Substitutions in a nanobody against Staphylococcus intermedius thermonuclease

Target, thermonuclease: PFKKSSTDVRGESYLVKRVIDGDTIIIDKDGQDERVRLIGVDTPETVKPNTPVQPYGKAASNFTKKHLTNQRVRLEYDREPKDKYGRTLAYVWLGDEMFNVKLAKEGLARAKFYPPNDKYRILIEQAQKEAQKKQLNIWER

Starting nanobody (numbered sequentially, not by an antibody scheme): QLQLVESGGGLVQAGGSMRLSCAASRNIYLFTMGWHRQAPGKQRELVAKISVFSITYADSVKGRFTISRDNTKNTVYLQMNSLKVEDTAVYYCAAKAIAGDGIYWGQGTQVTVSS

Structure prediction before any mutation:
């Protein structure tokens, strides 16, 4: 039942060591921890001590942990690959699926773009609209 | 919705070459694009697919066929060289959304390789 095919994979993959929050991860790049911020999405903030829980911030963080921790990902950069704080800005790919879009489609992130990094604006905004129509997570009534 | 329209098929002698095209109604870099084929009496099989980081070929076509894409024209190509009679099939363009679970199919284009 196995297909007789071969796949030619391009680009390096990196191990995701841990998740900082829903839209921010740490990868191992050449033996160094590298902070990666997912382009085009903004997850709710995680809980601070003695502060009311932001709705769905923990849900977004847990979703990212479940799907990315200890997985190998590939990074696709946009026009500006780093922000002013030195964080790597990327579209994060697990196989042929872009995780940035997956967060928006699940209603766990808002579409948010900072020029000039807007290559996938159409895709991510459409995913958000679908989540809104389905009233998922952030978009529940 | 995404619409896919194949072109370029027809009759060709064994050893010949042919290029198939698949025009999409919107940006193809939003999708993993591919070509499948179905010979008479056989199941549809993957021929080639292309994503941001990978290209996959069926072993039966590796080295003879090349998939490529032109995102500015929303078009995917299949260059078929050293064609064999067993390459005769209806060839279908396929698109799978990057974060979705749906597959969109074209209508198919007949490729007939004569000896």
């Amino acid at each position: 039942p196995f297909k007789k095919s071969s796949t030619d994979v391009r680009g390096e993959s990196y191990l995701v060591k841990r998740v900082i929050d829903g839209d921010t991860i740490i990868i191992d790049k050449d033996g160094q921890d590298e902070r990666v911020r997912l382009i085009g999405v903004d997850t709710p903030e995680t809980v601070k001590p003695n502060t009311p829980v932001q709705p769905y911030g923990k849900a977004a963080s847990n979703f990212t942990k479940k799907h990315l921790t200890n997985q190998r990902v590939r990074l696709e950069y946009d026009r500006e690959p780093k922000d002013k704080y030195g964080r790597t800005l990327a579209y994060v790919w697990l196989g042929d699926e872009m995780f940035n879009v997956k967060l928006a489609k699940e209603g766990l992130a808002r579409a948010k773009f900072y020029p000039p990094n807007d290559k996938y604006r159409i895709l991510i905004e459409q995913a958000q609209k679908e989540a809104q129509k389905k009233q998922l997570n952030i978009w529940e009534r | 919705q995404l619409q896919l329209v194949e072109s370029g098929g027809g009759l060709v002698q064994a050893g010949g070459s042919m290029r198939l095209s698949c025009a999409a109604s919107r940006n193809i870099y939003l999708f993993t694009m591919g070509w499948h084929r179905q010979a008479p009496g056989k199941q549809r099989e993957l021929v080639a697919k292309i994503s941001v980081f990978s290209i996959t070929y069926a072993d039966s076509v590796k080295g003879r066929f090349t998939i490529s894409r032109d995102n500015t024209k929303n078009t995917v190509y299949l260059q078929m060289n050293s064609l064999k009679v067993e390459d005769t099939a209806v060839y279908y363009c396929a698109a799978k959304a990057i974060a979705g679970d749906g597959i969109y199919w074209g209508q198919g284009t007949q490729v007939t390789v004569s000896s």

All structures and outcomes here were computed predictions, and none was measured experimentally.

1. With Ser51Gly/Val52Lys/Lys96Arg, the binder was predicted to grip the target better. In CDR2, Val52 had rested against target Trp93; lysine kept that contact and added a salt bridge to target Glu76, plausibly because it offers both a hydrocarbon stem and a charged tip. Gly51 gave up a hydrogen bond to target Asp96, and binder Arg96 made no lasting contact. The three were not tested separately, and all entered the running best.

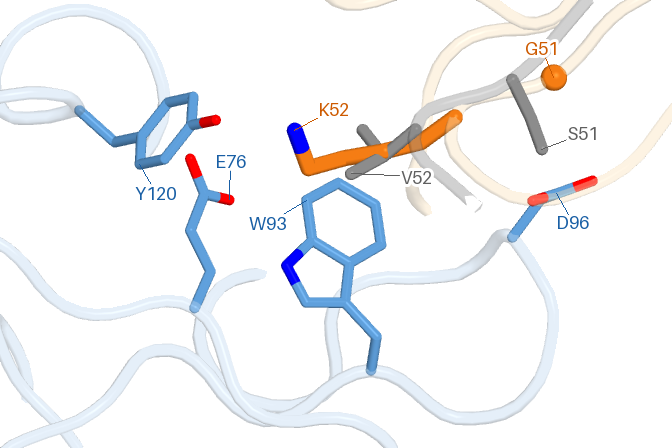
Val52Lys and Ser51Gly with target Glu76, Trp93 and Asp96; old side chains are gray, new ones orange and target residues blue. In every panel, a dashed line is a polar contact in that particular model; only those that persist from model to model count as bonds in the text.

2. Lys52Tyr/Ser54Lys/Ile55Tyr on the target: a large predicted impairment. No reliable binding pose emerged. The substitutions removed the charge paired with target Glu76 and the serine bonded to target Asp96, and the added bulk may have crowded CDR2.

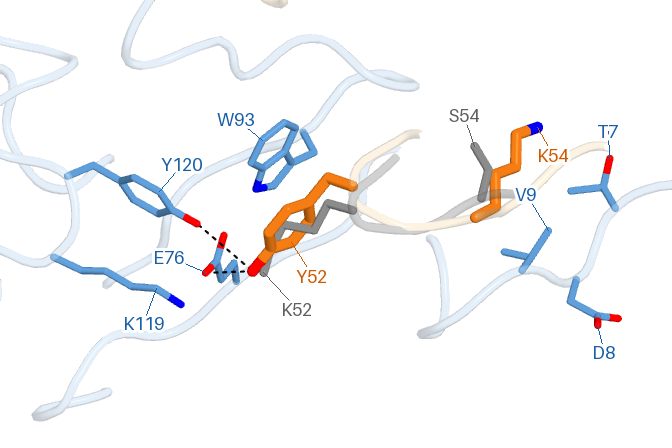
Lys52Tyr and Ser54Lys with target Val9, Glu76 and Trp93.

3. The short version for Phe53Ala/Tyr57Asn: much worse predicted binding, without a convincing pose. Phe53 had lain against target Arg74 and Trp93, whereas Tyr57 bonded to target Ser6 through its backbone. That made the lost phenyl ring the likelier cause, though it was not isolated.

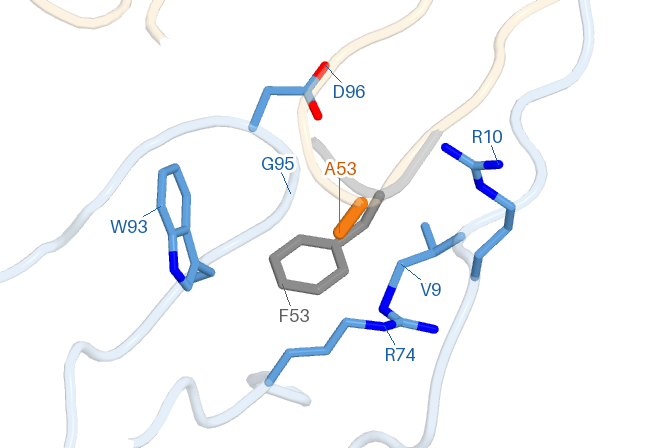
Phe53Ala with target Arg10, Arg74 and Trp93.

4. With Lys52Asp/Thr56Gln, the modelled grip was far worse, and the binder's placement was uncertain. Aspartate would be expected to repel target Glu76, which lysine had attracted. Glutamine may also have spoiled the close fit of Thr56 against target Thr7.

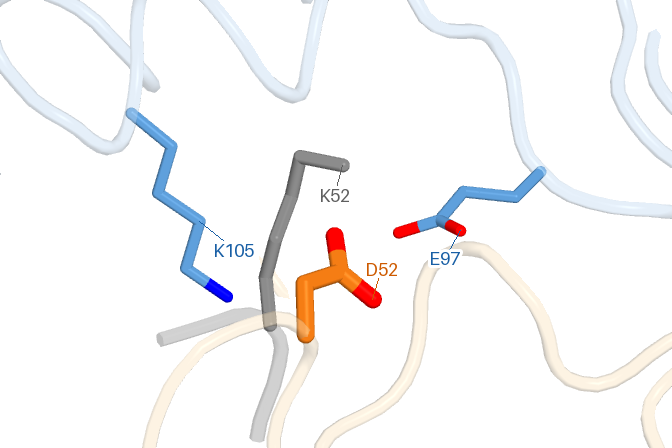
Lys52Asp with target Glu97 and Lys105, the old binder overlaid on the new pose.

5. Thr32His/Thr56Asn on the target: a predicted wash. In CDR1, His32 reached target Asp96 and bonded to its backbone, where threonine had only grazed that residue. Asn56 let go of target Thr7, however, and the pose shifted, breaking backbone bonds to target Asp8 and Arg10. Gains and losses may have cancelled.

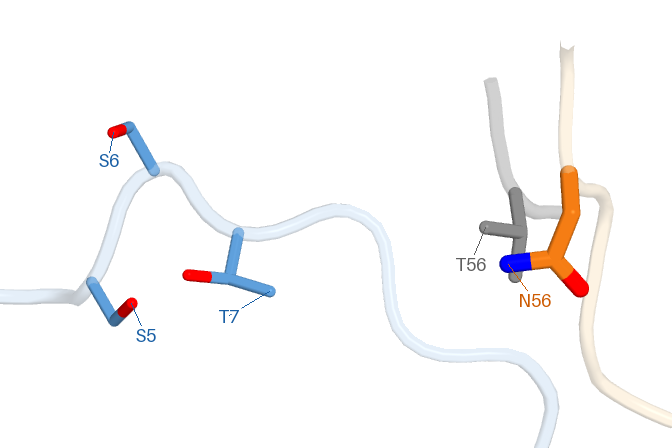
Thr56Asn with target Ser5, Ser6 and Thr7.

6. The short version for Ile55Thr/Thr56Asn: probably worse binding in the prediction. Thr55 added a hydrogen bond to target Arg10, and Asn56 held target Thr7 while bonding to the neighbouring Ser6 backbone. Packing against target Val9 and Ser5 was lost elsewhere, but the contacts gave no clear explanation.

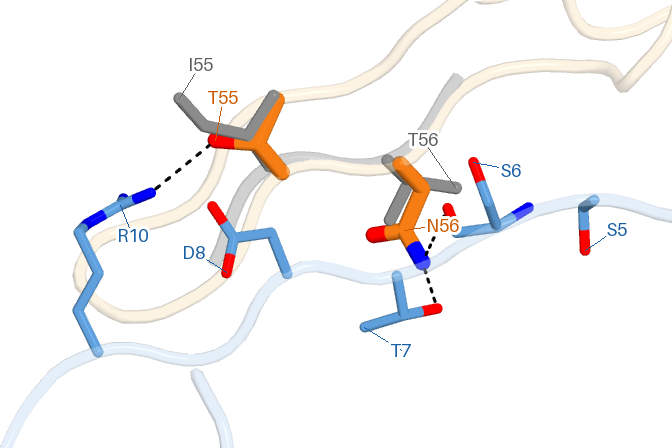
Ile55Thr and Thr56Asn with target Ser6, Thr7 and Arg10.

7. With Lys52Tyr/Tyr57Gln/Asp101Tyr, the binder was predicted to hold far more weakly and had no dependable pose. Two salt bridges lost their binder partners: Lys52 to target Glu76, and CDR3's Asp101 to target Lys105. Neutral tyrosines could replace neither charge.

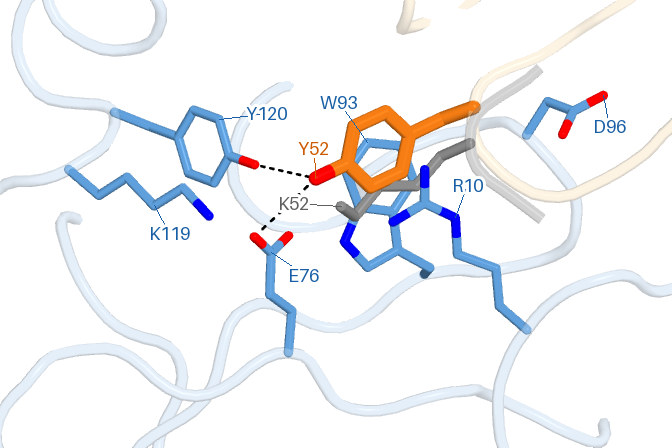
Lys52Tyr with target Glu76, Trp93 and Asp96.

8. Thr56Asn/Ala99Phe on the target: a predicted impairment. In CDR3, Ala99 had touched target Val101, while the larger phenylalanine lay against target Leu123, Gln126 and Ala127. This apparently did not make up for Asn56 leaving target Thr7 and Phe53 losing its backbone bond to target Arg10.

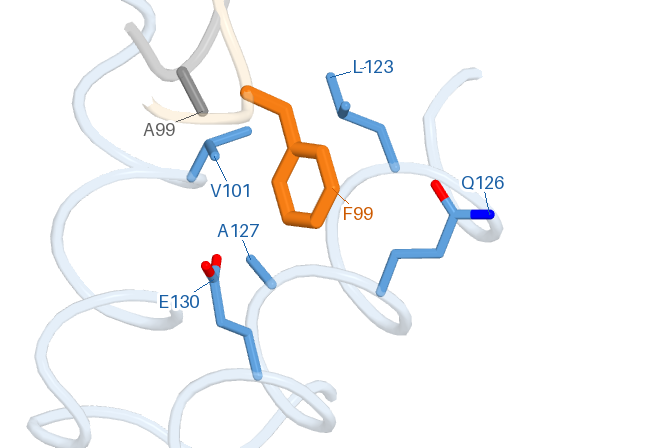
Ala99Phe with target Val101, Leu123, Gln126 and Ala127, the old binder overlaid on the new pose.

9. The short version for Lys52Ile/Ile55Thr/Thr56Asn: much weaker computed binding, with no trustworthy pose. Isoleucine could offer hydrocarbon to target Trp93 but no charge to target Glu76. The starting valine had docked without that charge, so the other substitutions may have contributed.

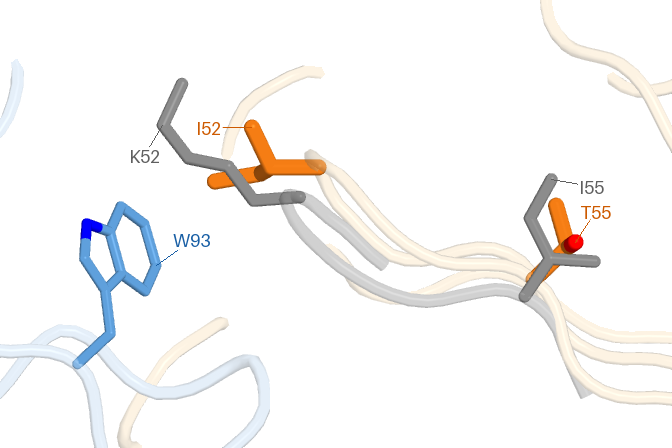
Lys52Ile and Ile55Thr with target Trp93, the old binder overlaid on the new pose.

10. With Ile55Ala/Tyr57His, the predicted grip was about the same. Both positions kept their backbone hydrogen bonds, to target Asp8 and Ser6 respectively. This stretch of CDR2 paired with a target strand through the main chain, which probably explained the tolerance for different side chains.

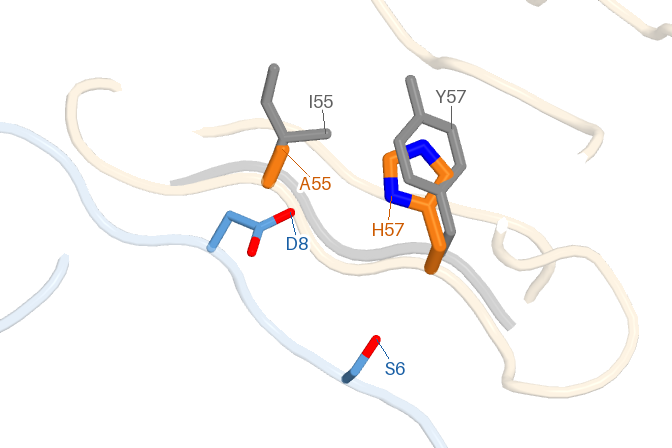
Ile55Ala and Tyr57His with target Ser6 and Asp8.

11. Gly51Ser/Ile55Thr on the target: no real predicted change. The restored Ser51 bonded to target Asp96, which glycine had hardly reached, and both new residues bonded to target Arg10. Binder residues 52 to 54 lost their bonds to that aspartate, suggesting a mere reshuffling of polar contacts.

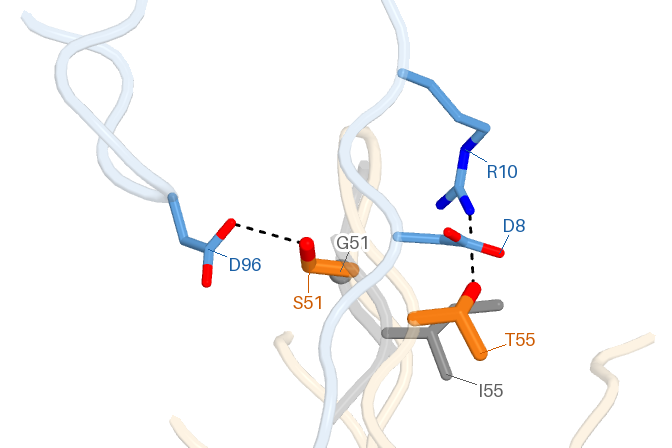
Ile55Thr and Gly51Ser with target Asp8, Arg10 and Asp96.

12. The short version for Gly51Ser/Ile55Thr/Thr56Asn: far worse predicted binding, and no credible pose. Only Thr56Asn separated this from variant 11, so it accounted for the drop in this background. Beta-branched threonine favors strand geometry more than asparagine does, and may have steadied the pairing beside target Thr7.

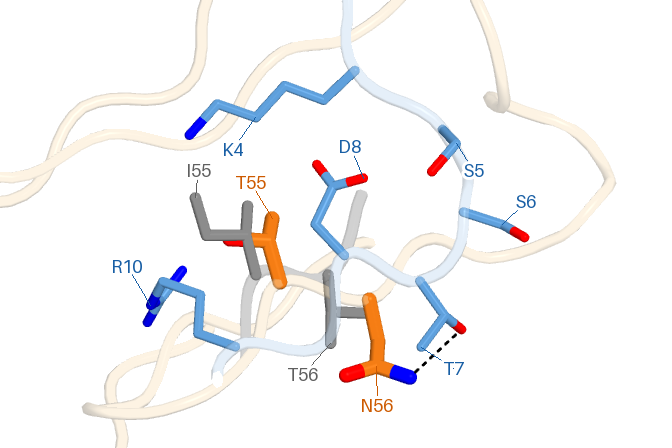
Ile55Thr and Thr56Asn with target Ser6, Thr7 and Asp8.

13. With Thr32Arg/Ala99Gln, the binder was expected to grip about as well as the running best. Arg32, like threonine, only brushed target Asp96. Gln99 stayed against target Val101 and added hydrogen bonds to target Met98 and Lys105, perhaps offset by packing lost elsewhere, including at target Val9.

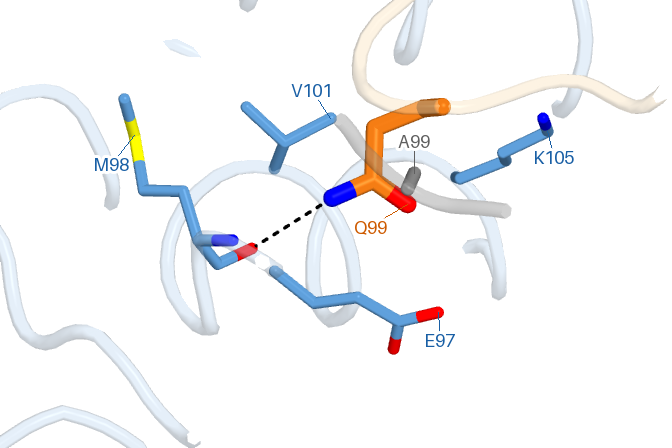
Ala99Gln with target Met98, Val101 and Lys105.

14. Phe53Gln/Thr56Tyr/Ile98Asn on the target: a severe predicted impairment, with no settled pose. Phe53 and CDR3's Ile98 had both covered target Trp93, and Ile98 had also touched target Met98 and Leu123. Polar amides probably suited that hydrophobic surface poorly, although losing Thr56 could have mattered too.

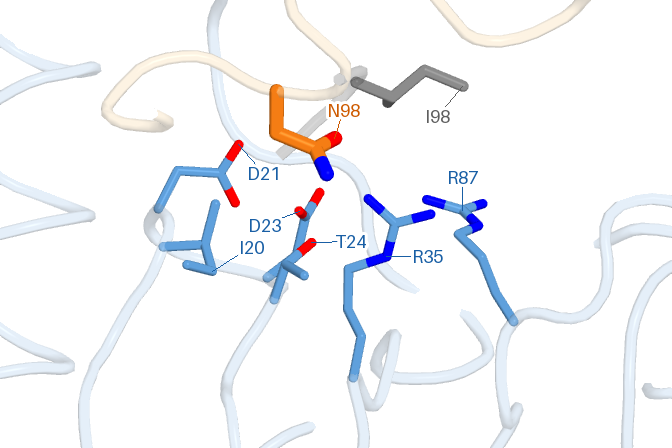
Ile98Asn with target Asp21, Arg35 and Arg87, the old binder overlaid on the new pose.

15. The short version for Tyr29Glu/Phe31Tyr/Gly51Ser: worse modelled binding. In CDR1, Glu29 traded packing against target Tyr120 for a salt bridge with target Lys119, but sat near the like-charged target Glu76. That trade seemed the likeliest cause, since position 31 stayed off the target and Ser51 repeated its contacts from variant 11.

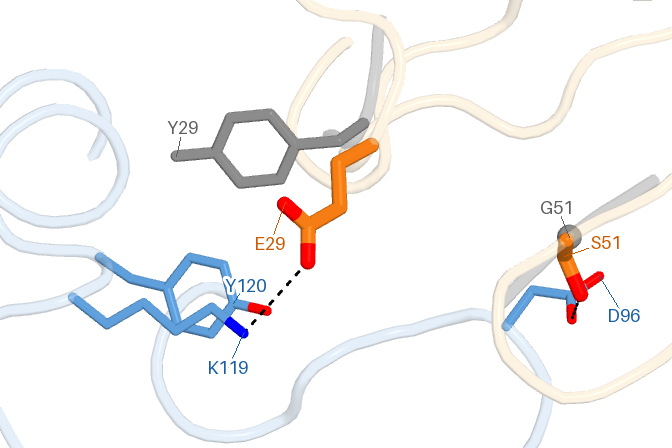
Tyr29Glu and Gly51Ser with target Asp96, Lys119 and Tyr120.

16. With Ser54Thr/Ala99Gly, the predicted grip improved, and this became the running best. Thr54 kept serine's contacts with target Val9 and Asp96 and, with its extra methyl, also touched target Thr7 and Gly95. Gly99 exchanged contact with target Val101 for a backbone bond to target Lys105. Either substitution could have supplied the gain.

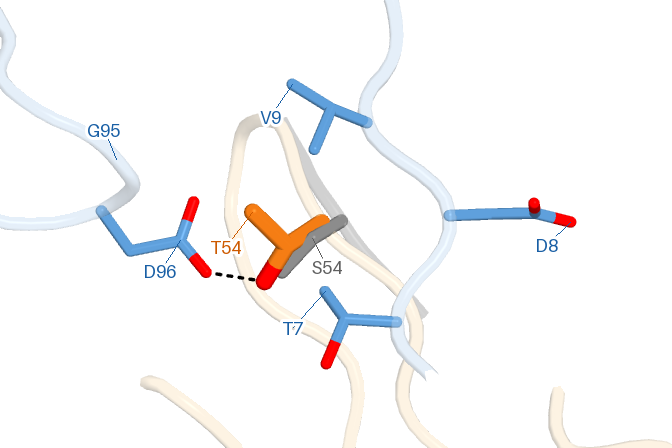
Ser54Thr with target Thr7, Val9, Gly95 and Asp96.

17. Thr56Asn/Gly99Ala on the target: a computed setback. Ala99 kept the bond to target Lys105 and reached target Leu123, but Asn56 lost hold of target Thr7. The pose shifted and Phe53 lost its backbone bond to target Arg10, again suggesting disturbed strand pairing.

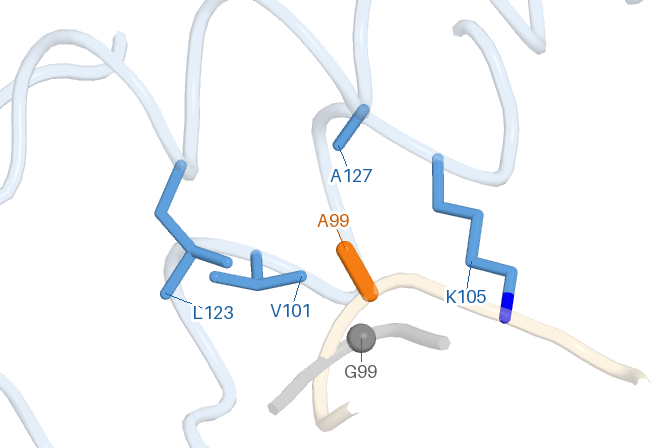
Gly99Ala with target Val101, Lys105 and Leu123.

18. The short version for Thr54Ser/Ala97Gly: better predicted binding, and a new running best. Ser54 shed threonine's extra packing but still held target Val9 and Asp96. Position 97 made no lasting contact before or after, yet neighbouring Ile98 gained a backbone bond to target Met98 as Gly99 lost its bond to target Lys105. Glycine may have let CDR3 settle differently.

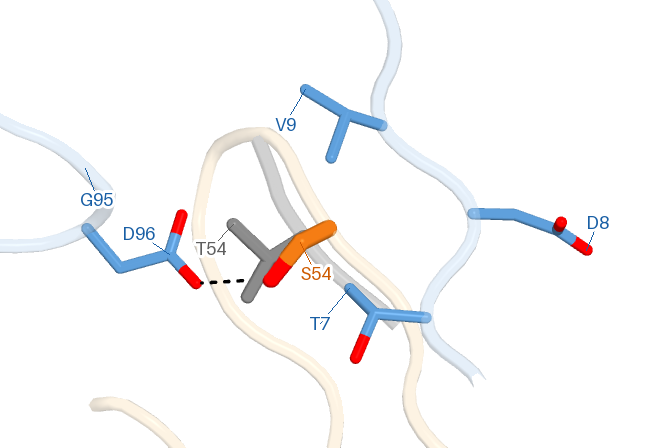
Thr54Ser with target Thr7, Val9, Gly95 and Asp96.

Variant 18 was the overall best and was predicted to bind far better than the start, with a confidently modelled interface. It carried Ser51Gly/Val52Lys/Lys96Arg/Ala97Gly/Ala99Gly, position 54 having returned to serine.

Final nanobody: QLQLVESGGGLVQAGGSMRLSCAASRNIYLFTMGWHRQAPGKQRELVAKIGKFSITYADSVKGRFTISRDNTKNTVYLQMNSLKVEDTAVYYCAARGIGGDGIYWGQGTQVTVSS

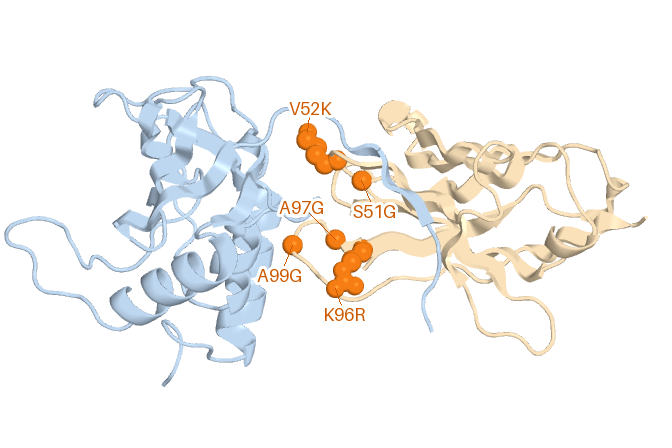
The whole final complex, with the target pale blue, the binder pale orange and side chains that differ from the start as orange spheres.

The predictions favored a binder whose residues 53, 55, 57 and 59 paired backbone to backbone with target Arg10, Asp8, Ser6 and Lys4. Side chains at 55 and 57 had some freedom, while 56 did best as threonine and 54 suited a small hydroxyl residue facing target Asp96. They also favored Lys52 against target Glu76, hydrophobic Phe53 and Ile98 around target Trp93, and Tyr29 beside target Tyr120. In CDR3, the preferred combination had glycines at 97 and 99, with Arg96 and Asp101 forming salt bridges to target Glu97 and Lys105.

Mostly on the evidence of combined substitutions, the predictions argued against replacing Lys52, putting asparagine at 56 or an acid at 29, and stripping hydrophobic bulk from 53 or 98. Extra contacts brought no predicted gain when the strand pairing loosened with them.